Engineer: The binder covers a patch of amphibian mitochondrial glutaredoxin-2 where a helix exposes proline, phenylalanine, valine and methionine side chains.

The target sequence is: MWRAVPALGCRYGARRRFGRFRTWRMGGSSSSPSEQLDPAAVKLVEETISDNCVVIFSKTACPFCVMAKNVFNDINVNYTAVELDLQANGRQLQAVLHHMTGAGTVPRVFVNGRCIGGGTDTRKLHQEGKLLPMVRSCVFRSEN

The starting 73-residue minibinder is: QREEIRRLLDRAERLIRRGEERGVDEDEIRQWKAQLREMREMLREAENEKDERELLKLVRMFLRFIRDYIENQ

Structure prediction before any mutation:
Amino acid sequence: MWRAVPALGCRYGARRRFGRFRTWRMGGSSSSPSEQLDPAAVKLVEETISDNCVVIFSKTACPFCVMAKNVFNDINVNYTAVELDLQANGRQLQAVLHHMTGAGTVPRVFVNGRCIGGGTDTRKLHQEGKLLPMVRSCVFRSEN
Amino acid sequence: QREEIRRLLDRAERLIRRGEERGVDEDEIRQWKAQLREMREMLREAENEKDERELLKLVRMFLRFIRDYIENQ
């Protein structure tokens, strides 16, 4: 019931400014659980979604990740995949994704720096004809 | 094709329970259950034969994946 779980979708419009470390007590400076995100994982996620139009945080064996990848392949759009099961810090990356988007499950798909959801959300946007326009809007992202 | 998809989803549900009984990691089981729920939703929303073919392919991949995972425990 994808409409009934909007809180698990994406809260991508309210970016928490992970790149401004003065608002974060990095490392062991705070005992608050919400402030225990690994700074390297935060930086990796933020840089990856900023530097690439389409990013899929993925696991190599996940069928839903394959579905998301196939959607972009079908419209001839290149994507950057980050395979969390191949990263030493995969758990930390998932925690960052959970904090940013409300969901840590794979796939987590970003277009133009914004989370569009998981595999099902990606397929639905494609079926509705909305996905390609989002990809095309990448020219206005960080260069303006 | 809807009935075949339903049969495969029911089989996946049974296989997930087998994984639980064999001690598959709880995080994997939780993700598999969420994925099963999502595929049942996709079946309810499927509007044409293309949707059904795509879903059937996904369900078959899912079944193979969880079966292989359980057998390698």

How do they meet?

Analyst: Binder helix 2 surrounds the target's Phe64 with Gln35, Glu38 and Met39, while helix 3 covers the target's Pro63 with Leu58, Met61, Phe62 and Phe65. All structures and binding effects here are computed predictions, not laboratory measurements.

Engineer: The first trial pairs M42A with D51R. Binder Met42 grazes the target's Thr120 and Arg123, while Asp51 on helix 3 has no steady partner. Should these go into affinity maturation?

Analyst: No; they are predicted to undermine binding. The binder shifts, its Ala42 makes no lasting contact, and its Arg51 only brushes target Gln127. Either replacement could be responsible.

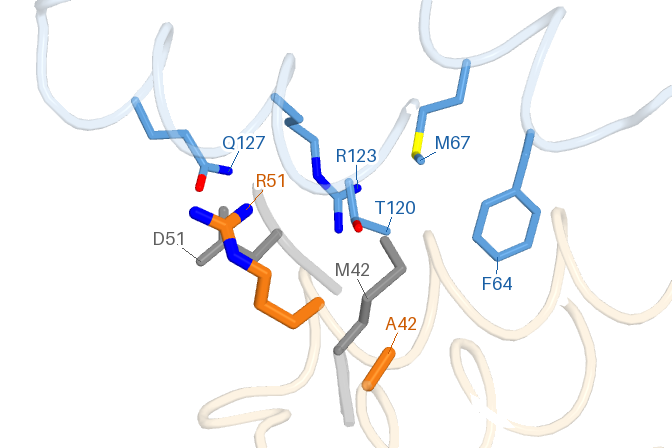
M42A and D51R near target Phe64, Thr120, Arg123 and Gln127, with old side chains gray, new ones orange and target residues blue. Throughout, dashed lines are the polar contacts of just the one model drawn; the text goes by what most predictions agree on, which may be fewer bonds.

Engineer: Binder Gln35 rests against target Phe64. Does Q35V hurt or help?

Analyst: It hurts predicted binding, so the starting design stays. No reliable placement emerges, so the cause is uncertain, though valine's branched, nonpolar side chain may suit this helical site poorly.

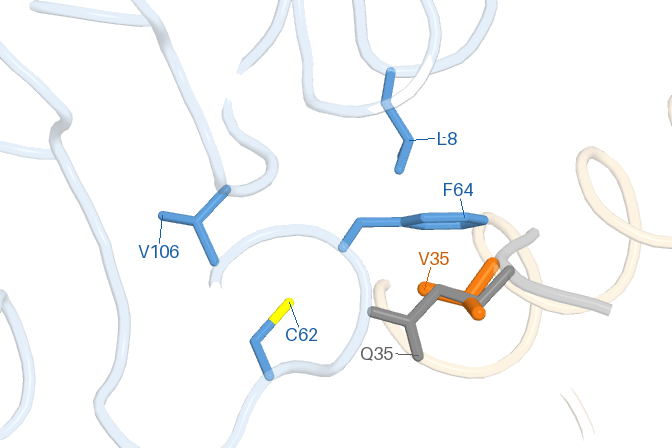
Q35V beside target Cys62, Phe64 and Val106.

Engineer: Is Q35D, at that same contact with target Phe64, an upgrade?

Analyst: Yes, a large predicted upgrade, and it becomes the best design so far. Binder Asp35 still meets target Phe64, and binder Met42 now joins it. A shorter polar side chain may let helix 2 settle around the ring.

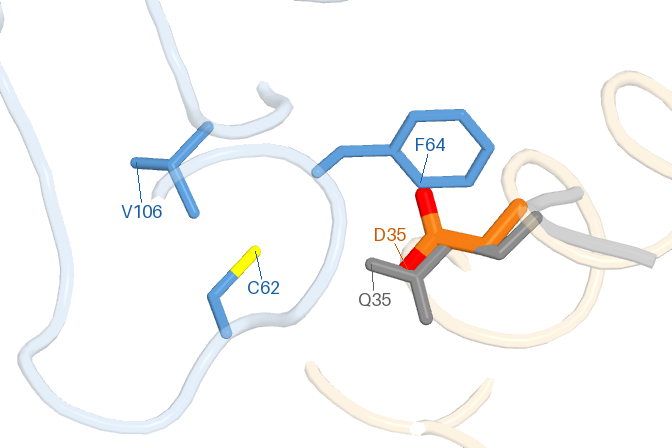
Q35D beside target Cys62, Phe64 and Val106.

Engineer: R17P in helix 1 and E26P in helix 2 replace residues with no stable target contact. What is their impact?

Analyst: Positive, by prediction, and both are carried forward. Neither proline engages the target, but salt bridges appear from binder Asp27 to target Arg91 and from binder Asp51 to target Arg123. Proline restricts the backbone and might steady the start of helix 2, though neither replacement can be credited separately.

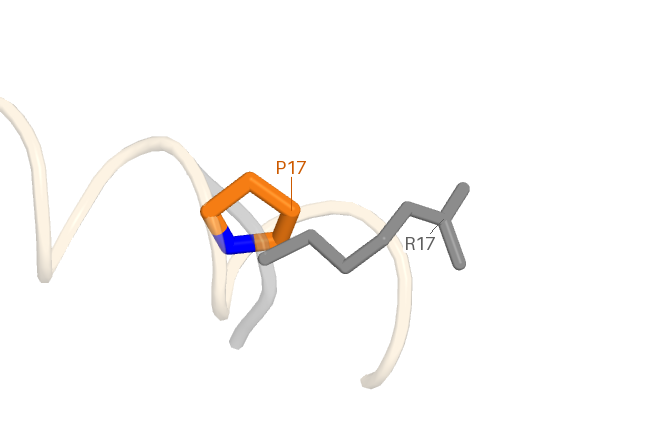
R17P, with no target residue close enough to draw.

Engineer: Binder Glu28 forms a salt bridge with target Lys59. Should E28D be included?

Analyst: Optional; predicted binding seems unaffected, and it is not adopted. The shorter acid still reaches the lysine, while the bridge from binder Asp51 to target Arg123 disappears.

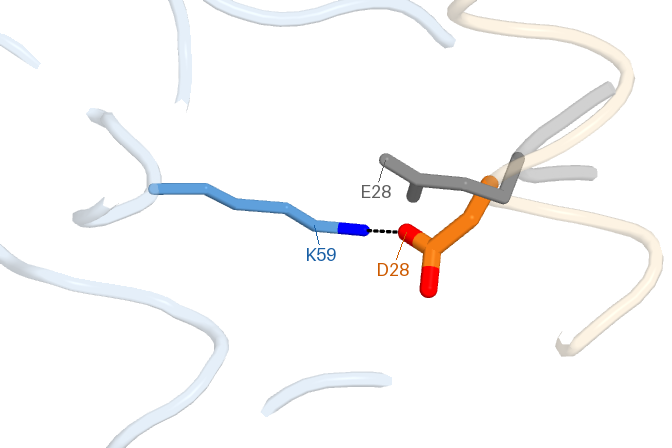
E28D beside target Lys59.

Engineer: Binder Met42 now lies against target Phe64. Does M42V hurt or help?

Analyst: It is predicted to hurt badly. Valine only skims target Thr120, probably lacking the reach for the ring. Binder Met39 gains target Pro63, but binder Leu58 loses target Phe64 and binder Phe65 loses that proline.

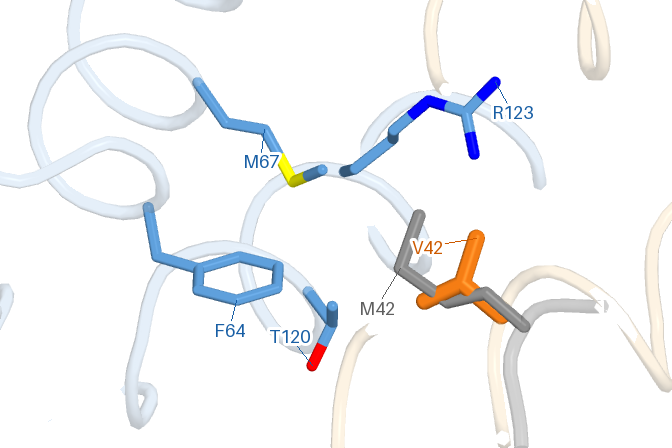
M42V near target Phe64, Met67, Thr120 and Arg123.

Engineer: Binder Gln31 touches target Thr105 and hydrogen-bonds to the backbone of target Val106. Is Q31I an upgrade?

Analyst: No, a steep predicted downgrade. Isoleucine's side chain cannot make that hydrogen bond and loses steady contact. The binder's Asp27 and Glu28 salt bridges also go, as does its Met42 contact with target Phe64, suggesting that the glutamine anchors helix 2.

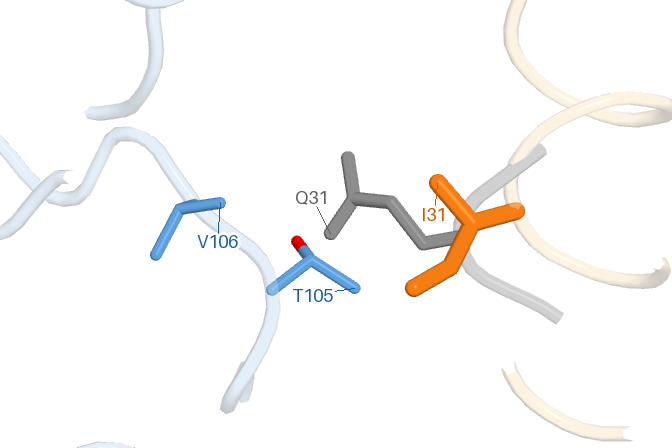
Q31I beside target Thr105 and Val106.

Engineer: Binder Phe62 sits against target Pro63. How would you describe the impact of F62A?

Analyst: Negative, most likely, in the prediction. Alanine still touches the proline, but binder Phe65 no longer does. A larger side chain here may support the neighboring packing.

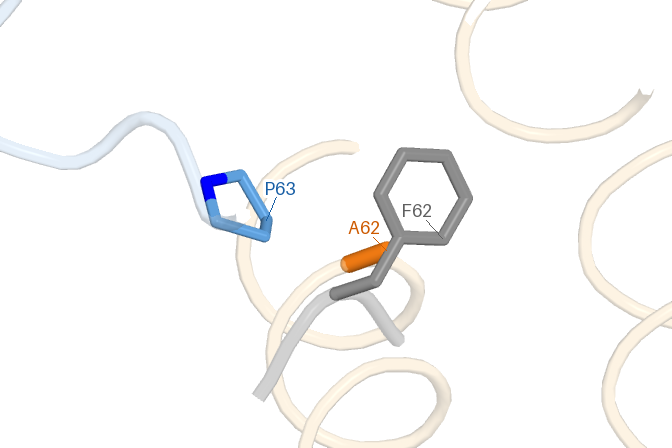
F62A beside target Pro63.

Engineer: Binder Arg11, on helix 1, has no lasting target contact. Should R11L go forward?

Analyst: Optional; computed binding is about the same, so arginine stays. Leucine does not engage the target either, which probably explains the indifference.

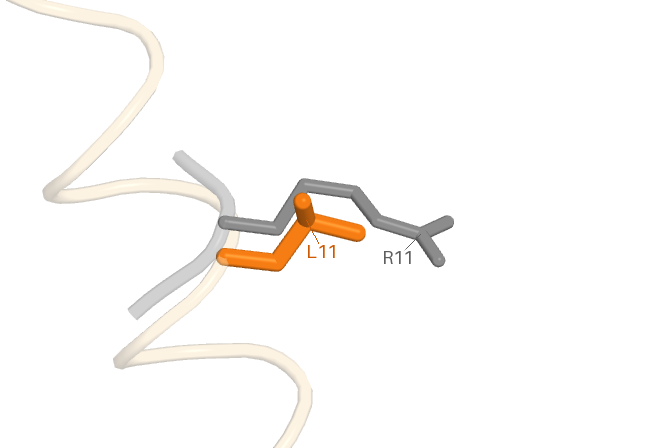
R11L, with no target residue within drawing range.

Engineer: Binder Phe62 and Phe65 both touch target Pro63, and the latter also meets target Ala61. Do F62R and F65Y together hurt or help?

Analyst: Neither, as modelled, and they are set aside. Binder Arg62 keeps the proline contact, plausibly through its hydrocarbon stem, while binder Tyr65 keeps only the alanine. The binder's Met39 and Met42 gain target Pro63 and Met67 respectively, perhaps offsetting the loss of its Asp51 bridge and its Leu58 contact with target Phe64.

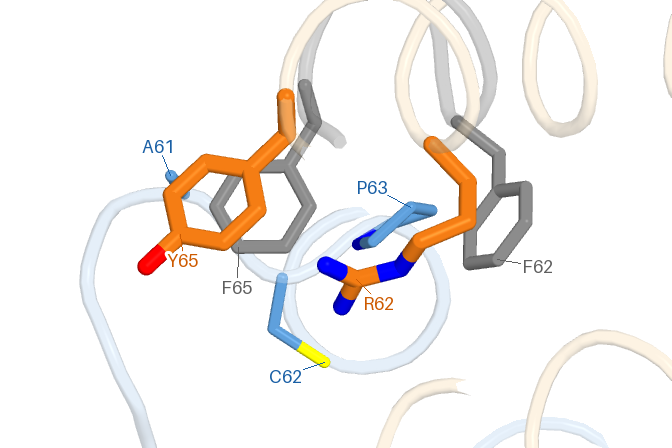
F62R and F65Y beside target Ala61, Cys62 and Pro63.

Engineer: The next trial combines E28D, at the bridge to target Lys59, with L63I, at a helix 3 position without steady target contact. Is that an upgrade?

Analyst: Yes, a predicted upgrade, making this the best design so far. Binder Asp28 keeps its bridge, though binder Asp51 loses its own. Binder Met42 gains target Met67, and binder Phe65 gains target Cys62. Since E28D alone changes little, L63I seems to matter, at least in this pairing. The isoleucine stays off the target, so it may act through packing within the binder.

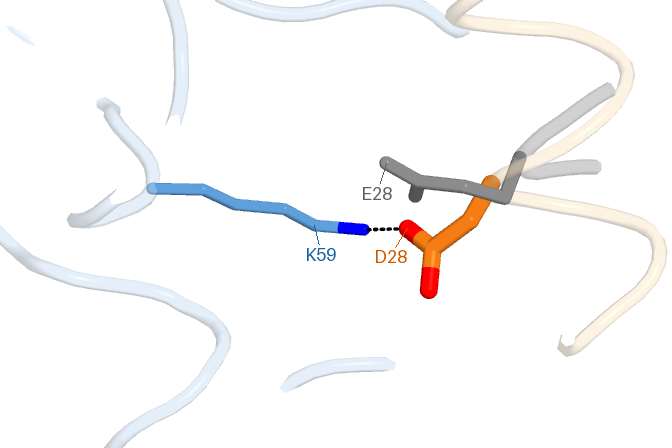
E28D next to target Lys59.

Engineer: Binder Asp27 pairs with target Arg91, and binder Phe62 meets target Pro63. What impact do D27E and F62I have?

Analyst: Negligible, by prediction, so neither is kept. Isoleucine preserves the proline contact, while glutamate loses the bridge and binder Met42 loses target Met67. That particular bridge appears dispensable.

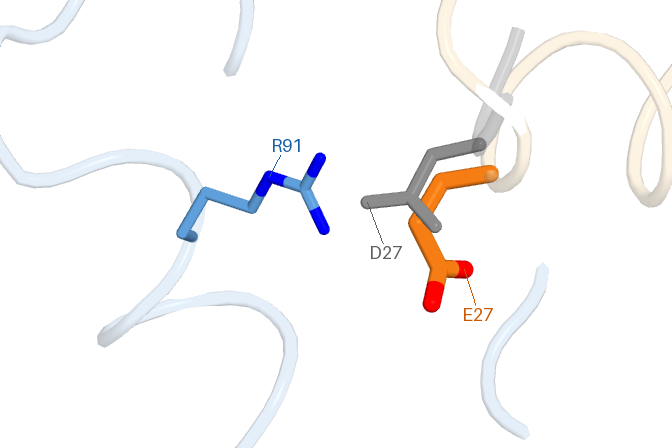
D27E near target Arg91.

Engineer: Binder Asp25, in a loop, also pairs with target Arg91, and binder Asp28 with target Lys59. Should D25S and D28W go into maturation?

Analyst: No; they are expected to undermine binding severely. Serine loses contact, and tryptophan leans on the lysine without matching its charge. Losing both salt bridges is a likely cause, but their shares cannot be separated.

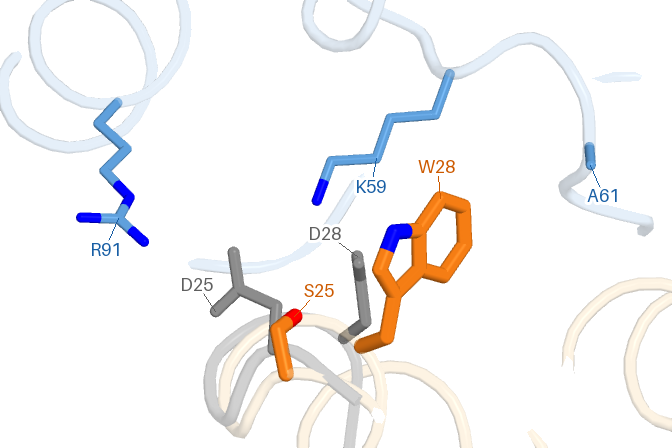
D25S and D28W near target Lys59, Ala61 and Arg91.

Engineer: Binder Leu58 touches target Pro63, Phe64 and Met67, while binder Phe65 covers target Ala61, Cys62 and Pro63. Do L58R and F65L hurt or help?

Analyst: They hurt greatly in the prediction, and the binder has no dependable position from which to read contacts. Putting arginine's charge into a nonpolar patch is a plausible cause, though this trial does not isolate it.

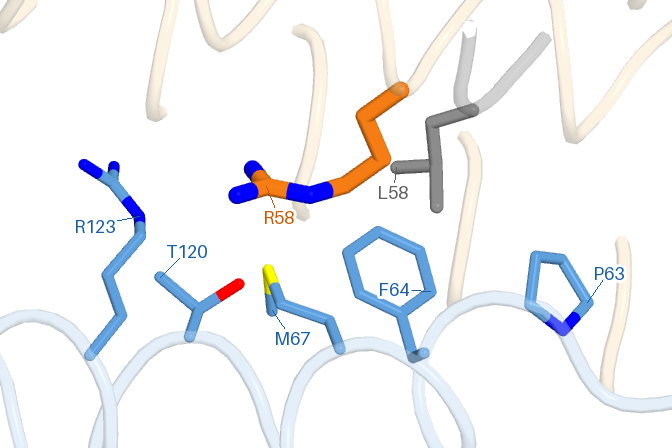
L58R near target Pro63, Phe64 and Met67.

Engineer: Binder Gln31 contacts target Thr105 and the Val106 backbone. Binder Asp35 touches target Phe64 and hydrogen-bonds to target Tyr12. Is Q31S with D35F an upgrade?

Analyst: No, a large predicted downgrade. The binder shifts, with its Phe35 against target Phe64 and Met67, its Ser31 just grazing that ring, and its Met42 against target Arg123. Its Asp27 and Asp28 bridges vanish, along with its Glu38 hydrogen bond to target Thr120. The new nonpolar contact apparently cannot replace these polar anchors.

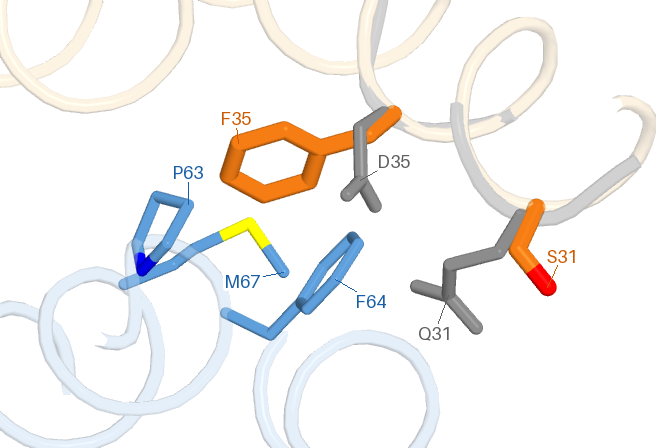
Q31S and D35F near target Pro63, Phe64 and Met67, with the old binder laid onto the new pose.

Engineer: What is the impact of F65L alone, where the binder's ring covers target Ala61, Cys62 and Pro63?

Analyst: Negative, as predicted binding goes. Leucine keeps those partners and binder Tyr69 gains target Ala61, while binder Met42 loses target Met67, so the contacts explain little. The decline is milder than when L58R accompanies it, suggesting that the arginine adds harm.

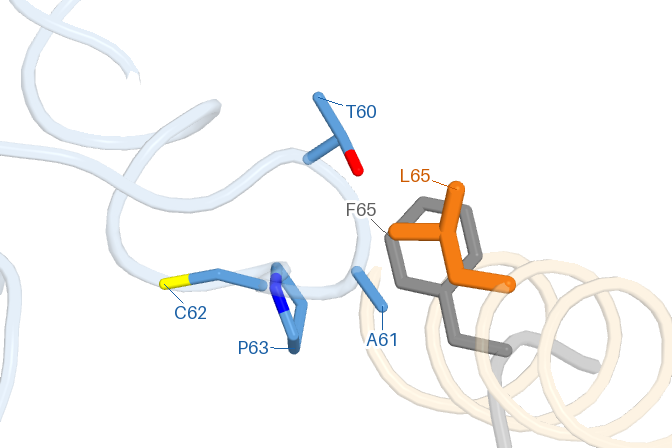
F65L beside target Thr60, Ala61, Cys62 and Pro63.

Engineer: Binder Met42 spans target Phe64, Met67 and Thr120. Should M42T be taken forward?

Analyst: No; it is predicted to weaken binding sharply. Threonine only brushes target Thr120 and Arg123. Like valine and alanine, it is probably too short to reach the nonpolar patch.

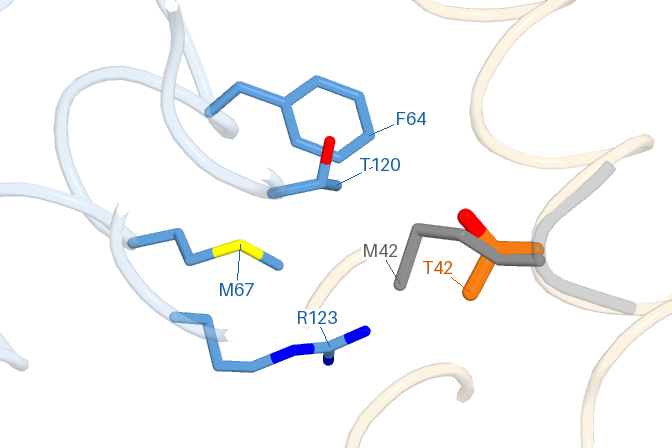
M42T near target Phe64, Met67, Thr120 and Arg123.

Engineer: Which design is best overall?

Analyst: The one carrying R17P, E26P, E28D, Q35D and L63I. Its predicted binding is far better than the starting design's, and its interface is modelled with confidence.

Its sequence is: QREEIRRLLDRAERLIPRGEERGVDPDDIRQWKADLREMREMLREAENEKDERELLKLVRMFIRFIRDYIENQ

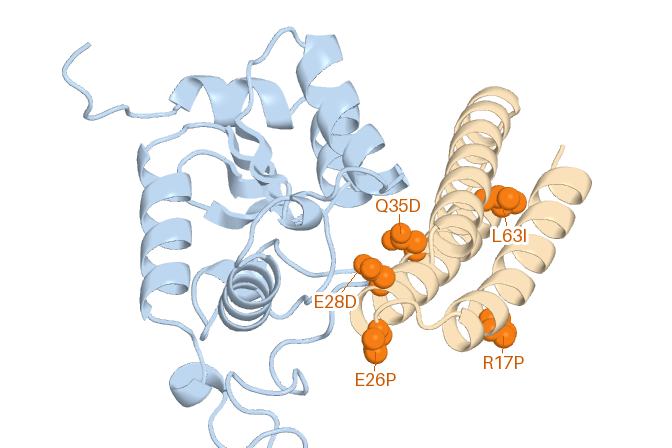
The final complex, with the target pale blue, the binder pale orange and side chains that differ from the start as orange spheres.

Engineer: What does this target want from a binder?

Analyst: The predictions favor a nonpolar cover over target Pro63, Phe64, Val66 and Met67, supplied by binder Met39, Met42, Leu58, Met61, Phe62 and Phe65. Binder position 42 does best with methionine's length, and 65 with an aromatic ring. Position 62 seems to need some bulk, tolerating arginine or isoleucine in paired replacements.

Around that center, they favor polar anchors: binder Gln31 at the target's Val106 backbone, the short binder Asp35 at target Tyr12 and Phe64, and binder Glu38 at target Thr120. Binder acids meet the target's positive charges, with Asp25 and Asp27 facing Arg91, Asp28 facing Lys59, and Glu54 facing Arg123.

On the binder, the predictions argue against shortening 42, making 31 or 35 nonpolar, removing the acids at 25 and 28 together, and probably placing a charge at 58.